# Designing a minibinder against ribosomal protein uL24c

The binder covers a surface of long loops, strands and a short helical turn, where hydrophobic side chains lie among charged ones. This surface belongs to large ribosomal subunit protein uL24c from Cyanidium caldarium.

Target sequence: MINVRVINKKRRIQKYKVSVKSGDTIKVISGKYKNIVAKVLRVLKYSNEIIVKGVNIKIKHIKPVRDNEMGSLKSLEFPINISKVVLLESRKKE

Starting minibinder, 72 residues: SDLDEMLSLYMSPLAARMMRRFIDDVLRNAGYDLERYRAIARRYLADVRRNASPEDIELFEYFVDQIEEQYQ

Predicted structure:
Amino acid sequence: MINVRVINKKRRIQKYKVSVKSGDTIKVISGKYKNIVAKVLRVLKYSNEIIVKGVNIKIKHIKPVRDNEMGSLKSLEFPINISKVVLLESRKKE
Amino acid sequence: SDLDEMLSLYMSPLAARMMRRFIDDVLRNAGYDLERYRAIARRYLADVRRNASPEDIELFEYFVDQIEEQYQ
């Protein structure tokens, strides 16, 4: 466990721990996706990035093999830097 | 757009190659078989964890989990 010192909401604290976790609701505050509110799917603590539902979607995907090789595309969310978001609501632990 | 180009935006050249090889292996050899997928994933994850940076490992693991969800 790392103690995080918050300087302000625009900077994430060193030691490369993030203050958000999977399931948290965040708001994107800069960049192409500014003002989108969505849930965190995954936290990438070593790169200081997060994966957010519906944000930064790339349309190239992997489809597990089926008999026909499909005209279906699967989208995947790709990482965005945590500096581009603020926490709105922490998920409830159950 | 091309998967290789996309991966190069987020991963080192080494990890991107490993990810591409993983994807190709899955497409050729896993079929609909979750156990085969997991066997392939374990092999590639072992190599990634041994050879790649923590940043690359995190993203590789994310993609492995996302693809696994499609096998249900």

Every structure and effect on binding here comes from computation, not experiment. Each design adds mutations to the baseline, the best binder so far. Residues belong to the binder unless marked as the target's.

## Helix 1 and the interface rim

Problem 1. M6A, A52L and E55A would impair recognition of the target. True?

Solution. Not true; predicted recognition improves greatly, and this becomes the baseline. The starting binder cannot be placed reliably, but now A6 in helix 1 rests against target K58 and F78. A55 in helix 4 grazes target Y46, while loop residue L52 has no lasting contact. No single mutation can take the credit.

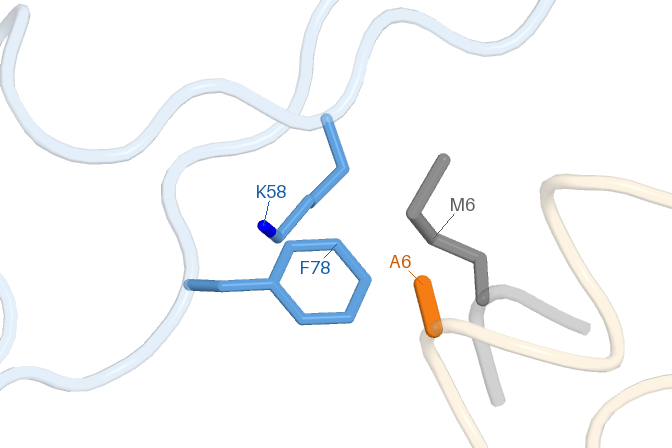
M6A beside target K58 and F78, with the old side chain gray, the new orange and target residues blue. Here and below, any dashes link polar atoms that lie close in one sampled model; the text counts only contacts that most of the models share.

Problem 2. Are Y32D and N51T expected to enhance or reduce affinity?

Solution. They are expected to enhance it, and both carry forward. Loop position 32 gives up a faint contact with target M70, and position 51 in helix 3 stays unengaged. I23 gains target L73 as L7 leaves target F78, so the benefit may be indirect.

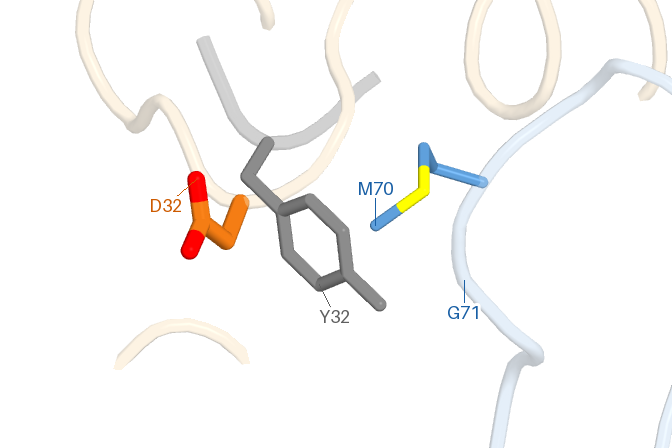
Y32D near target M70 and G71.

Problem 3. Would A6M, L14E and Q66A be a gain or a loss for binding?

Solution. Neither, by prediction, so the baseline stays. M6 keeps target K58 and F78 and adds target K60 as the binder shifts. E14 stays unengaged, and A66 only brushes target L76. Methionine evidently can fit at position 6.

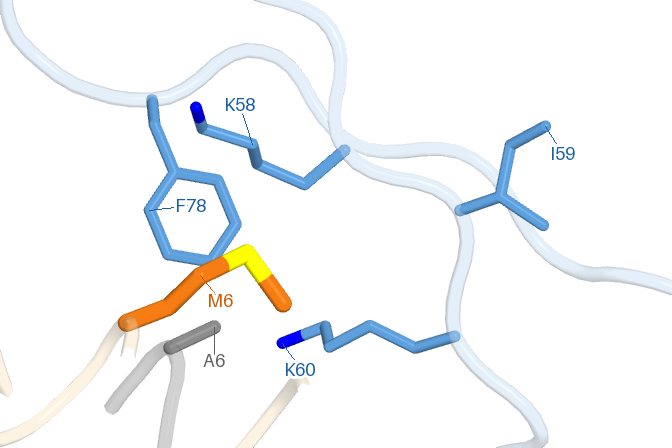
A6M among target K58, I59, K60 and F78.

Problem 4. Do S8A, T51E and D65E reduce binding?

Solution. No, predicted binding roughly holds, and the baseline is unchanged. Positions 8 and 51 make no lasting contact. In helix 4, E65 preserves the salt bridge to target R42, which appears to accept either acid.

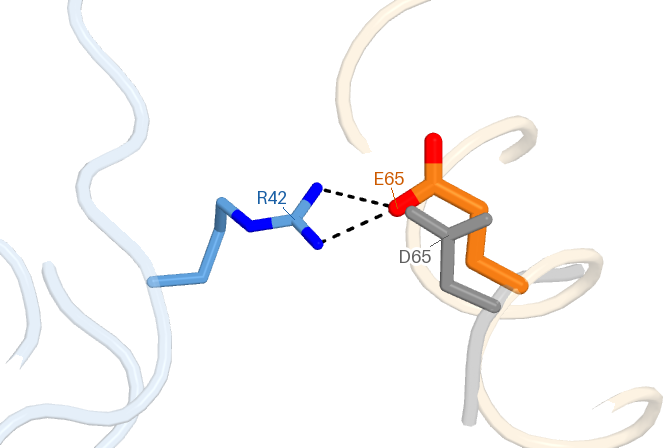
D65E beside target R42.

## Helices 2 and 4

Problem 5. L27N, R28H and D65Q would impair recognition. True?

Solution. True; modelled recognition suffers badly. Position 27 in helix 2 trades its backbone hydrogen bond with target M70 for contact with target K63, and H28 grazes target V65 as the binder shifts. Neutral Q65 hydrogen-bonds to target R42 but cannot form the salt bridge, which may contribute.

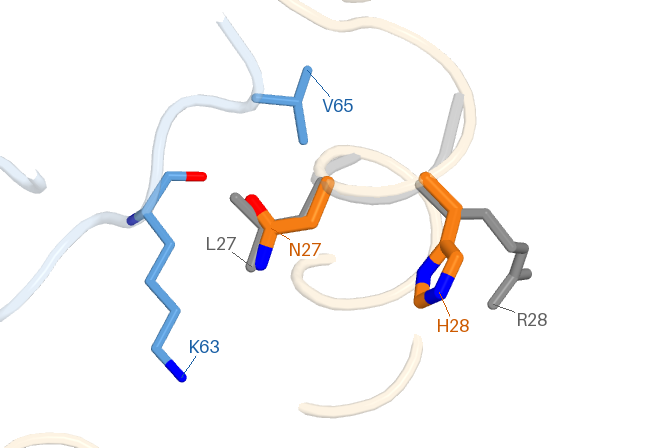
L27N and R28H near target K63 and V65, with the old binder overlaid on the new pose.

Problem 6. Should R28V, G31R and Q70T enhance or reduce affinity?

Solution. They are expected to reduce it. Q70 in helix 4 hydrogen-bonds to the backbone of target K74 and S75; threonine, perhaps too short, keeps only the packing against target K74. V28 makes no lasting contact, R31 skims target P64, and the binder moves, drawing I23 and I67 off target L73.

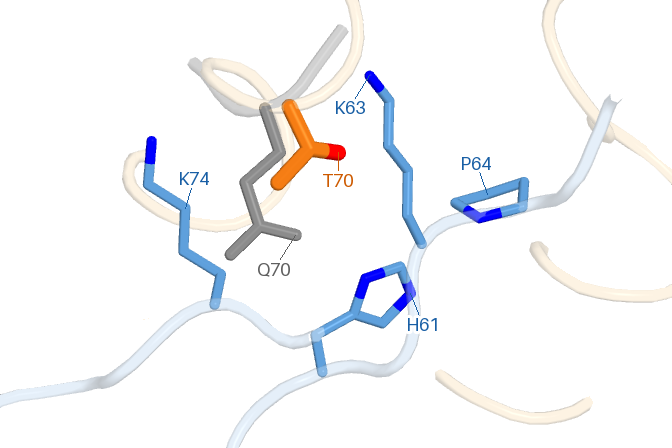
Q70T near target H61, K63, P64 and K74, with the old binder overlaid on the new pose.

Problem 7. Would A55F and Y62R be a gain or a loss?

Solution. A large predicted loss, leaving no reliable placement. In the baseline's helix 4, A55 meets target Y46, while Y62 lies against target R42 and I51 and hydrogen-bonds to the backbone of target E77. Arginine may be repelled by target R42, and phenylalanine may crowd target Y46.

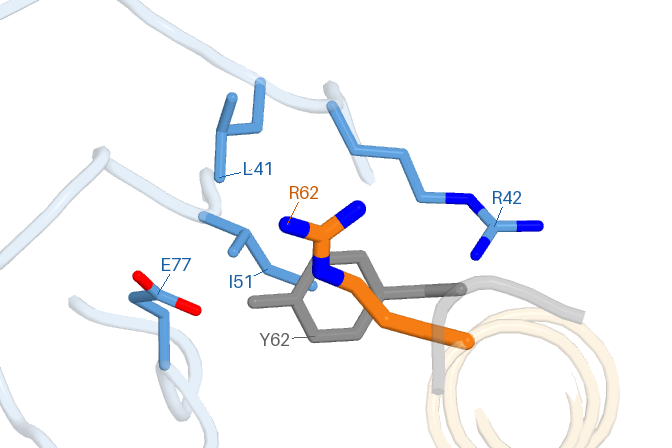
Y62R with target L41, R42, I51 and E77.

Problem 8. Do R20Q, I23V and L59I reduce binding?

Solution. Yes, predicted binding falls sharply. Position 20 stays unengaged and V23 retains target L73, but I59 loses leucine's contact with target P79 and only brushes target L44. Branching nearer the backbone may unsettle helix 4, where A55 and Q70 also lose interactions.

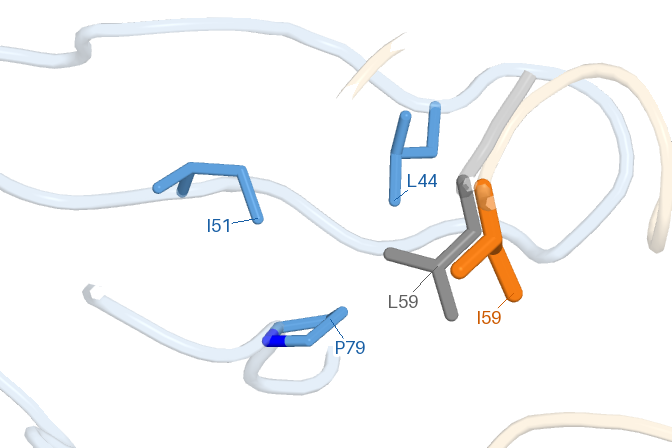
L59I among target L44, I51 and P79.

Problem 9. A6M and Y62F would impair recognition. True?

Solution. True; predicted recognition is far poorer, and the binder's position becomes uncertain. Phenylalanine lacks the hydroxyl that lets Y62 bond to the backbone of target E77. Since design 3 tolerates A6M, that missing hydroxyl is the likelier cause, though it is not tested alone.

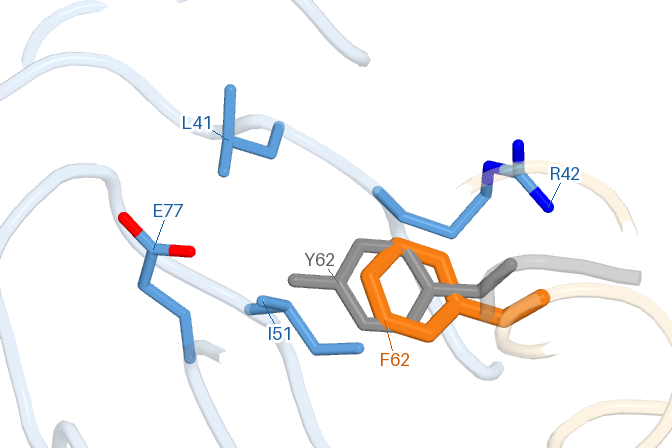
Y62F with target L41, R42, I51 and E77.

## The target's loops and helical turn

Problem 10. Are Y10F, D24E and L27I expected to enhance or reduce affinity?

Solution. They are expected to reduce it. F10 in helix 1 retains target K58, F78 and P79 but loses tyrosine's hydrogen bond to target N56. I27 exchanges its backbone bond with target M70 for one to target N68 and packs more widely, while E24 stays unengaged. Added contacts need not mean a better design.

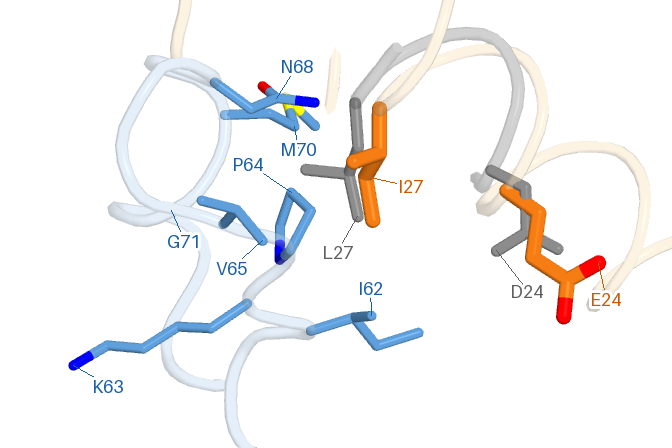
L27I and D24E, with target I62, P64, N68 and M70.

Problem 11. Would R28H, A55L and E61D be a gain or a loss?

Solution. A predicted loss. H28 gains target V65, and position 61 still just grazes target R42. L55 only skims target Y46 and S47, whereas alanine sits against that tyrosine, suggesting a small side chain fits better.

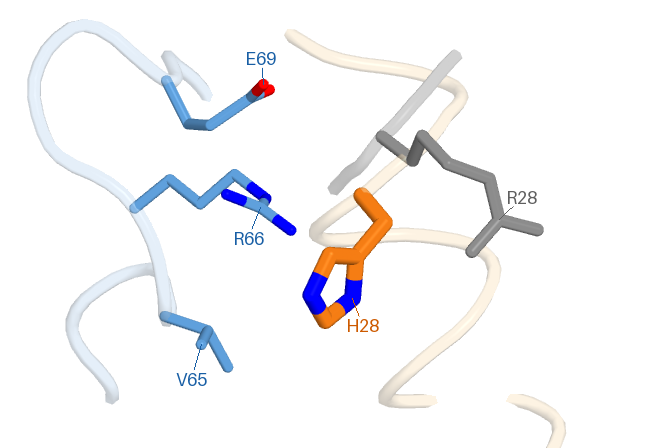
R28H near target V65, R66 and E69.

Problem 12. Do Y10H and E58F reduce binding?

Solution. Yes, computed binding drops steeply, with no dependable pose. E58 in helix 4 lies along target L44 and Y46 and hydrogen-bonds to the backbone of target K45 and Y46, which a phenylalanine side chain cannot do. Histidine may also fill Y10's site poorly.

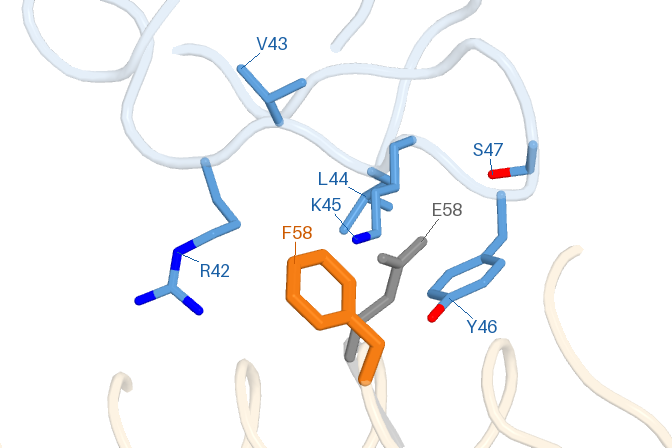
E58F beside target L44, K45, Y46 and S47.

Problem 13. A6M, D47A and L52A would impair recognition. True?

Solution. True, according to the prediction. M6 keeps target K58 and F78 and adds target I59, but the binder shifts and I23 and I67 leave target L73. Positions 47 and 52 have no lasting contact before or after, so the cause is unclear.

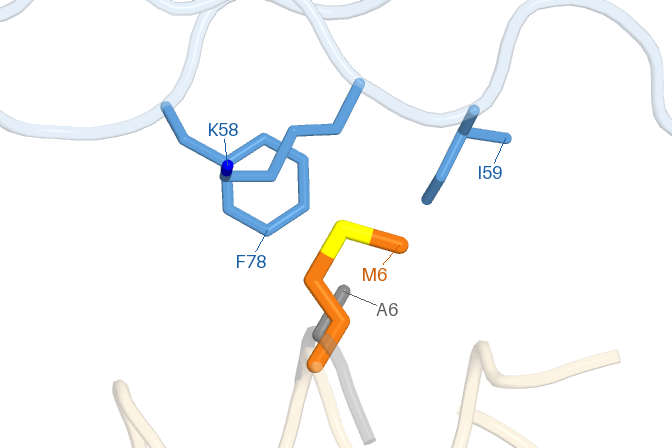
A6M near target K58, I59 and F78, with the old binder overlaid on the new pose.

Problem 14. Should A6R and L27F enhance or reduce affinity?

Solution. They are expected to reduce it greatly, and no trustworthy pose emerges. Arginine brings positive charge to where A6 meets target K58, and phenylalanine may disturb the backbone pairing with target M70. Either could be responsible.

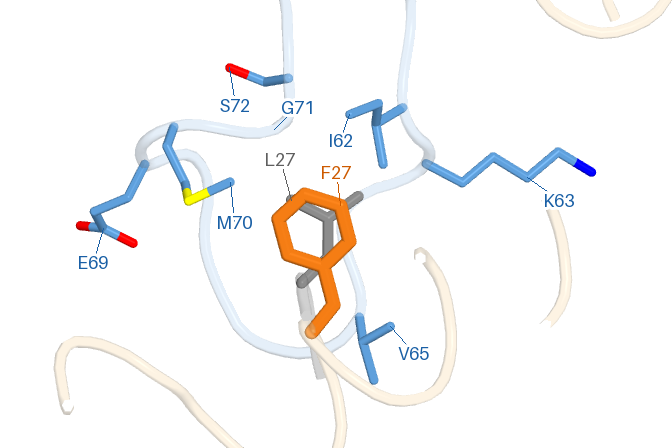
L27F near target I62, K63, V65 and M70.

Problem 15. Would Y10I, D24R and L27N be a gain or a loss?

Solution. A heavy predicted loss. I10 keeps only target F78, giving up tyrosine's broader packing and its bond to target N56. R24 stays unengaged, while N27 leaves target M70 for target I62 and K63. The binder shifts, as it does with L27N in design 5.

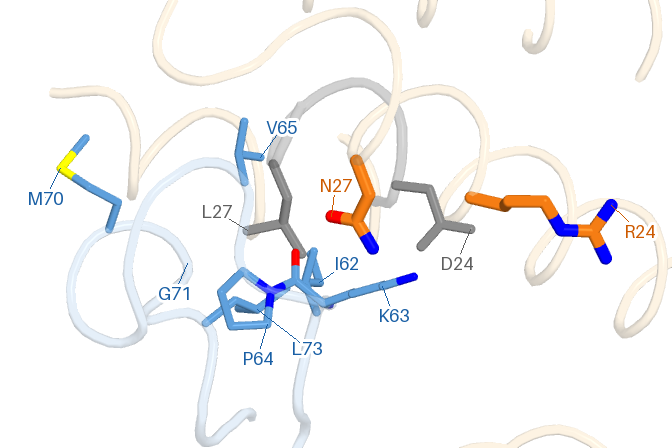
L27N and D24R, with target I62, K63 and M70.

Problem 16. Do D24E, T51N and Q66A reduce binding?

Solution. No, predicted binding increases, and all three enter the baseline. Positions 24 and 51 remain unengaged. A66 still brushes target L76 but sheds glutamine's faint contacts with target L41 and E77. These contacts do not explain the gain.

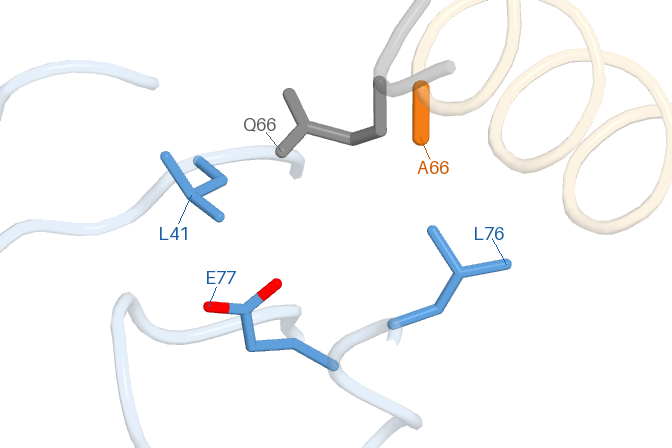
Q66A near target L41, L76 and E77.

Problem 17. Y10N and E58V would impair recognition. True?

Solution. True; modelled recognition is much weaker, with no reliable placement. In this baseline, E58 hydrogen-bonds to the backbone of target K45, Y46 and S47. Valine's side chain cannot, and asparagine probably lacks Y10's reach across target K58, F78 and P79.

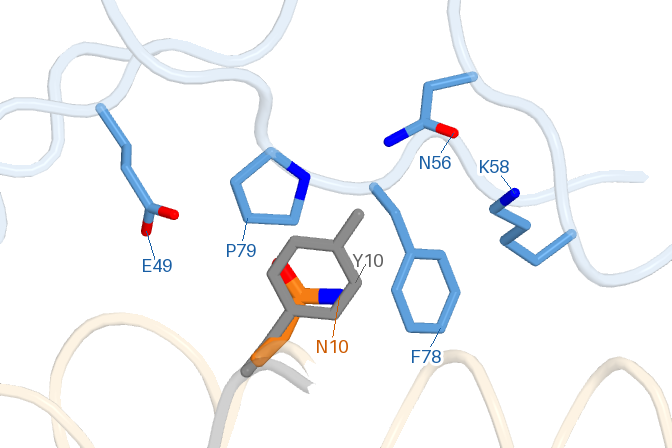
Y10N among target E49, N56, K58, F78 and P79.

Problem 18. Are L27M and E58I expected to enhance or reduce affinity?

Solution. A large reduction is expected. I58 still lies against target L44 and Y46 but loses the hydrogen bonds, suggesting that packing alone is insufficient. M27 also moves from target M70 to target I62 and V65, and F63 leaves target L76, so blame may be shared.

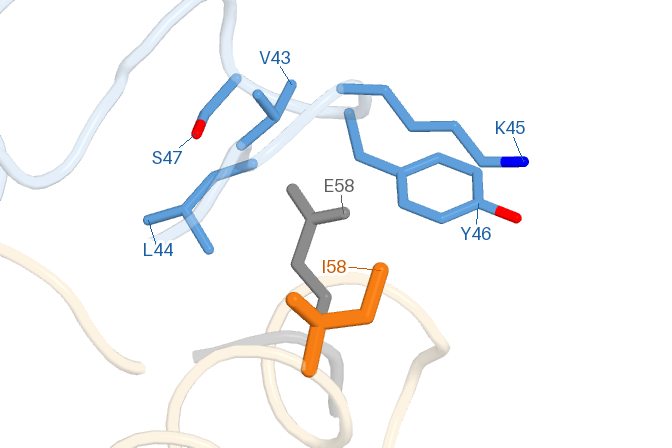
E58I beside target L44, K45, Y46 and S47.

Problem 19. Would A6K, E58D and A66Y be a gain or a loss?

Solution. A large predicted loss, and the binder cannot be placed with confidence. Aspartate keeps the charge but may fall short of the backbone of target K45 to S47. Lysine near target K58 and a bulky tyrosine near target L76 could also interfere.

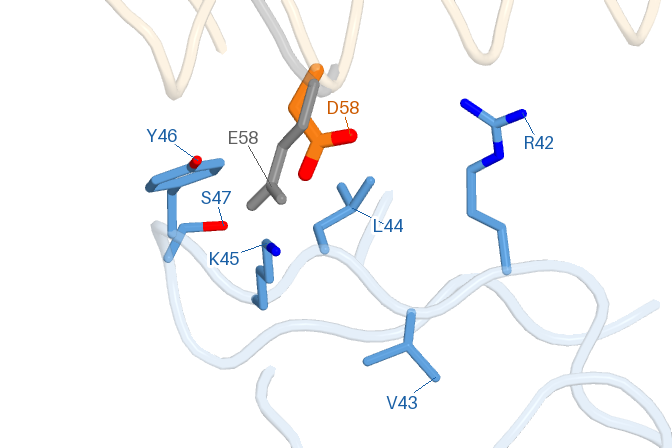
E58D beside target L44, K45, Y46 and S47.

## The whole interface

Design 16 is the best overall, differing from the start by M6A, D24E, Y32D, A52L, E55A and Q66A; position 51 is back to asparagine. Its predicted binding is far better than the start's, with moderate confidence in the interface.

Final sequence: SDLDEALSLYMSPLAARMMRRFIEDVLRNAGDDLERYRAIARRYLADVRRNLSPADIELFEYFVDAIEEQYQ

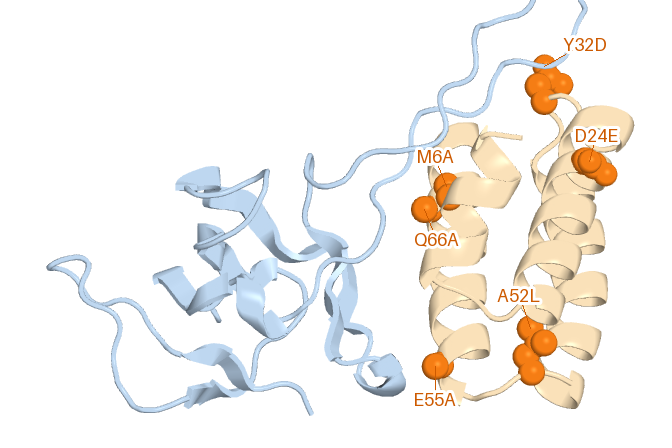
The final complex, with the target pale blue, the binder pale orange and side chains that differ from the start as orange spheres.

The predictions favor an interface carried by helices 1 and 4, although grouped mutations make each preference an inference. Glutamate suits position 58, reaching the backbone of target K45 to S47. Tyrosines suit positions 10 and 62, combining ring packing with hydrogen bonds to target N56 and E77, respectively. Either acid at 65 pairs with target R42.

Around these, the predictions favor leucine at 59 against target P79, leucine at 27 against target M70, glutamine at 70 beside target K74, and alanine at 6 and 55. Hydrophobic F63 and I67, never varied, cover target L76, F78 and L73. The changes to avoid, by prediction, are placing positive charge near target R42 or K58, adding bulk at 55, and removing the hydrogen-bonding groups at 10, 58 and 62.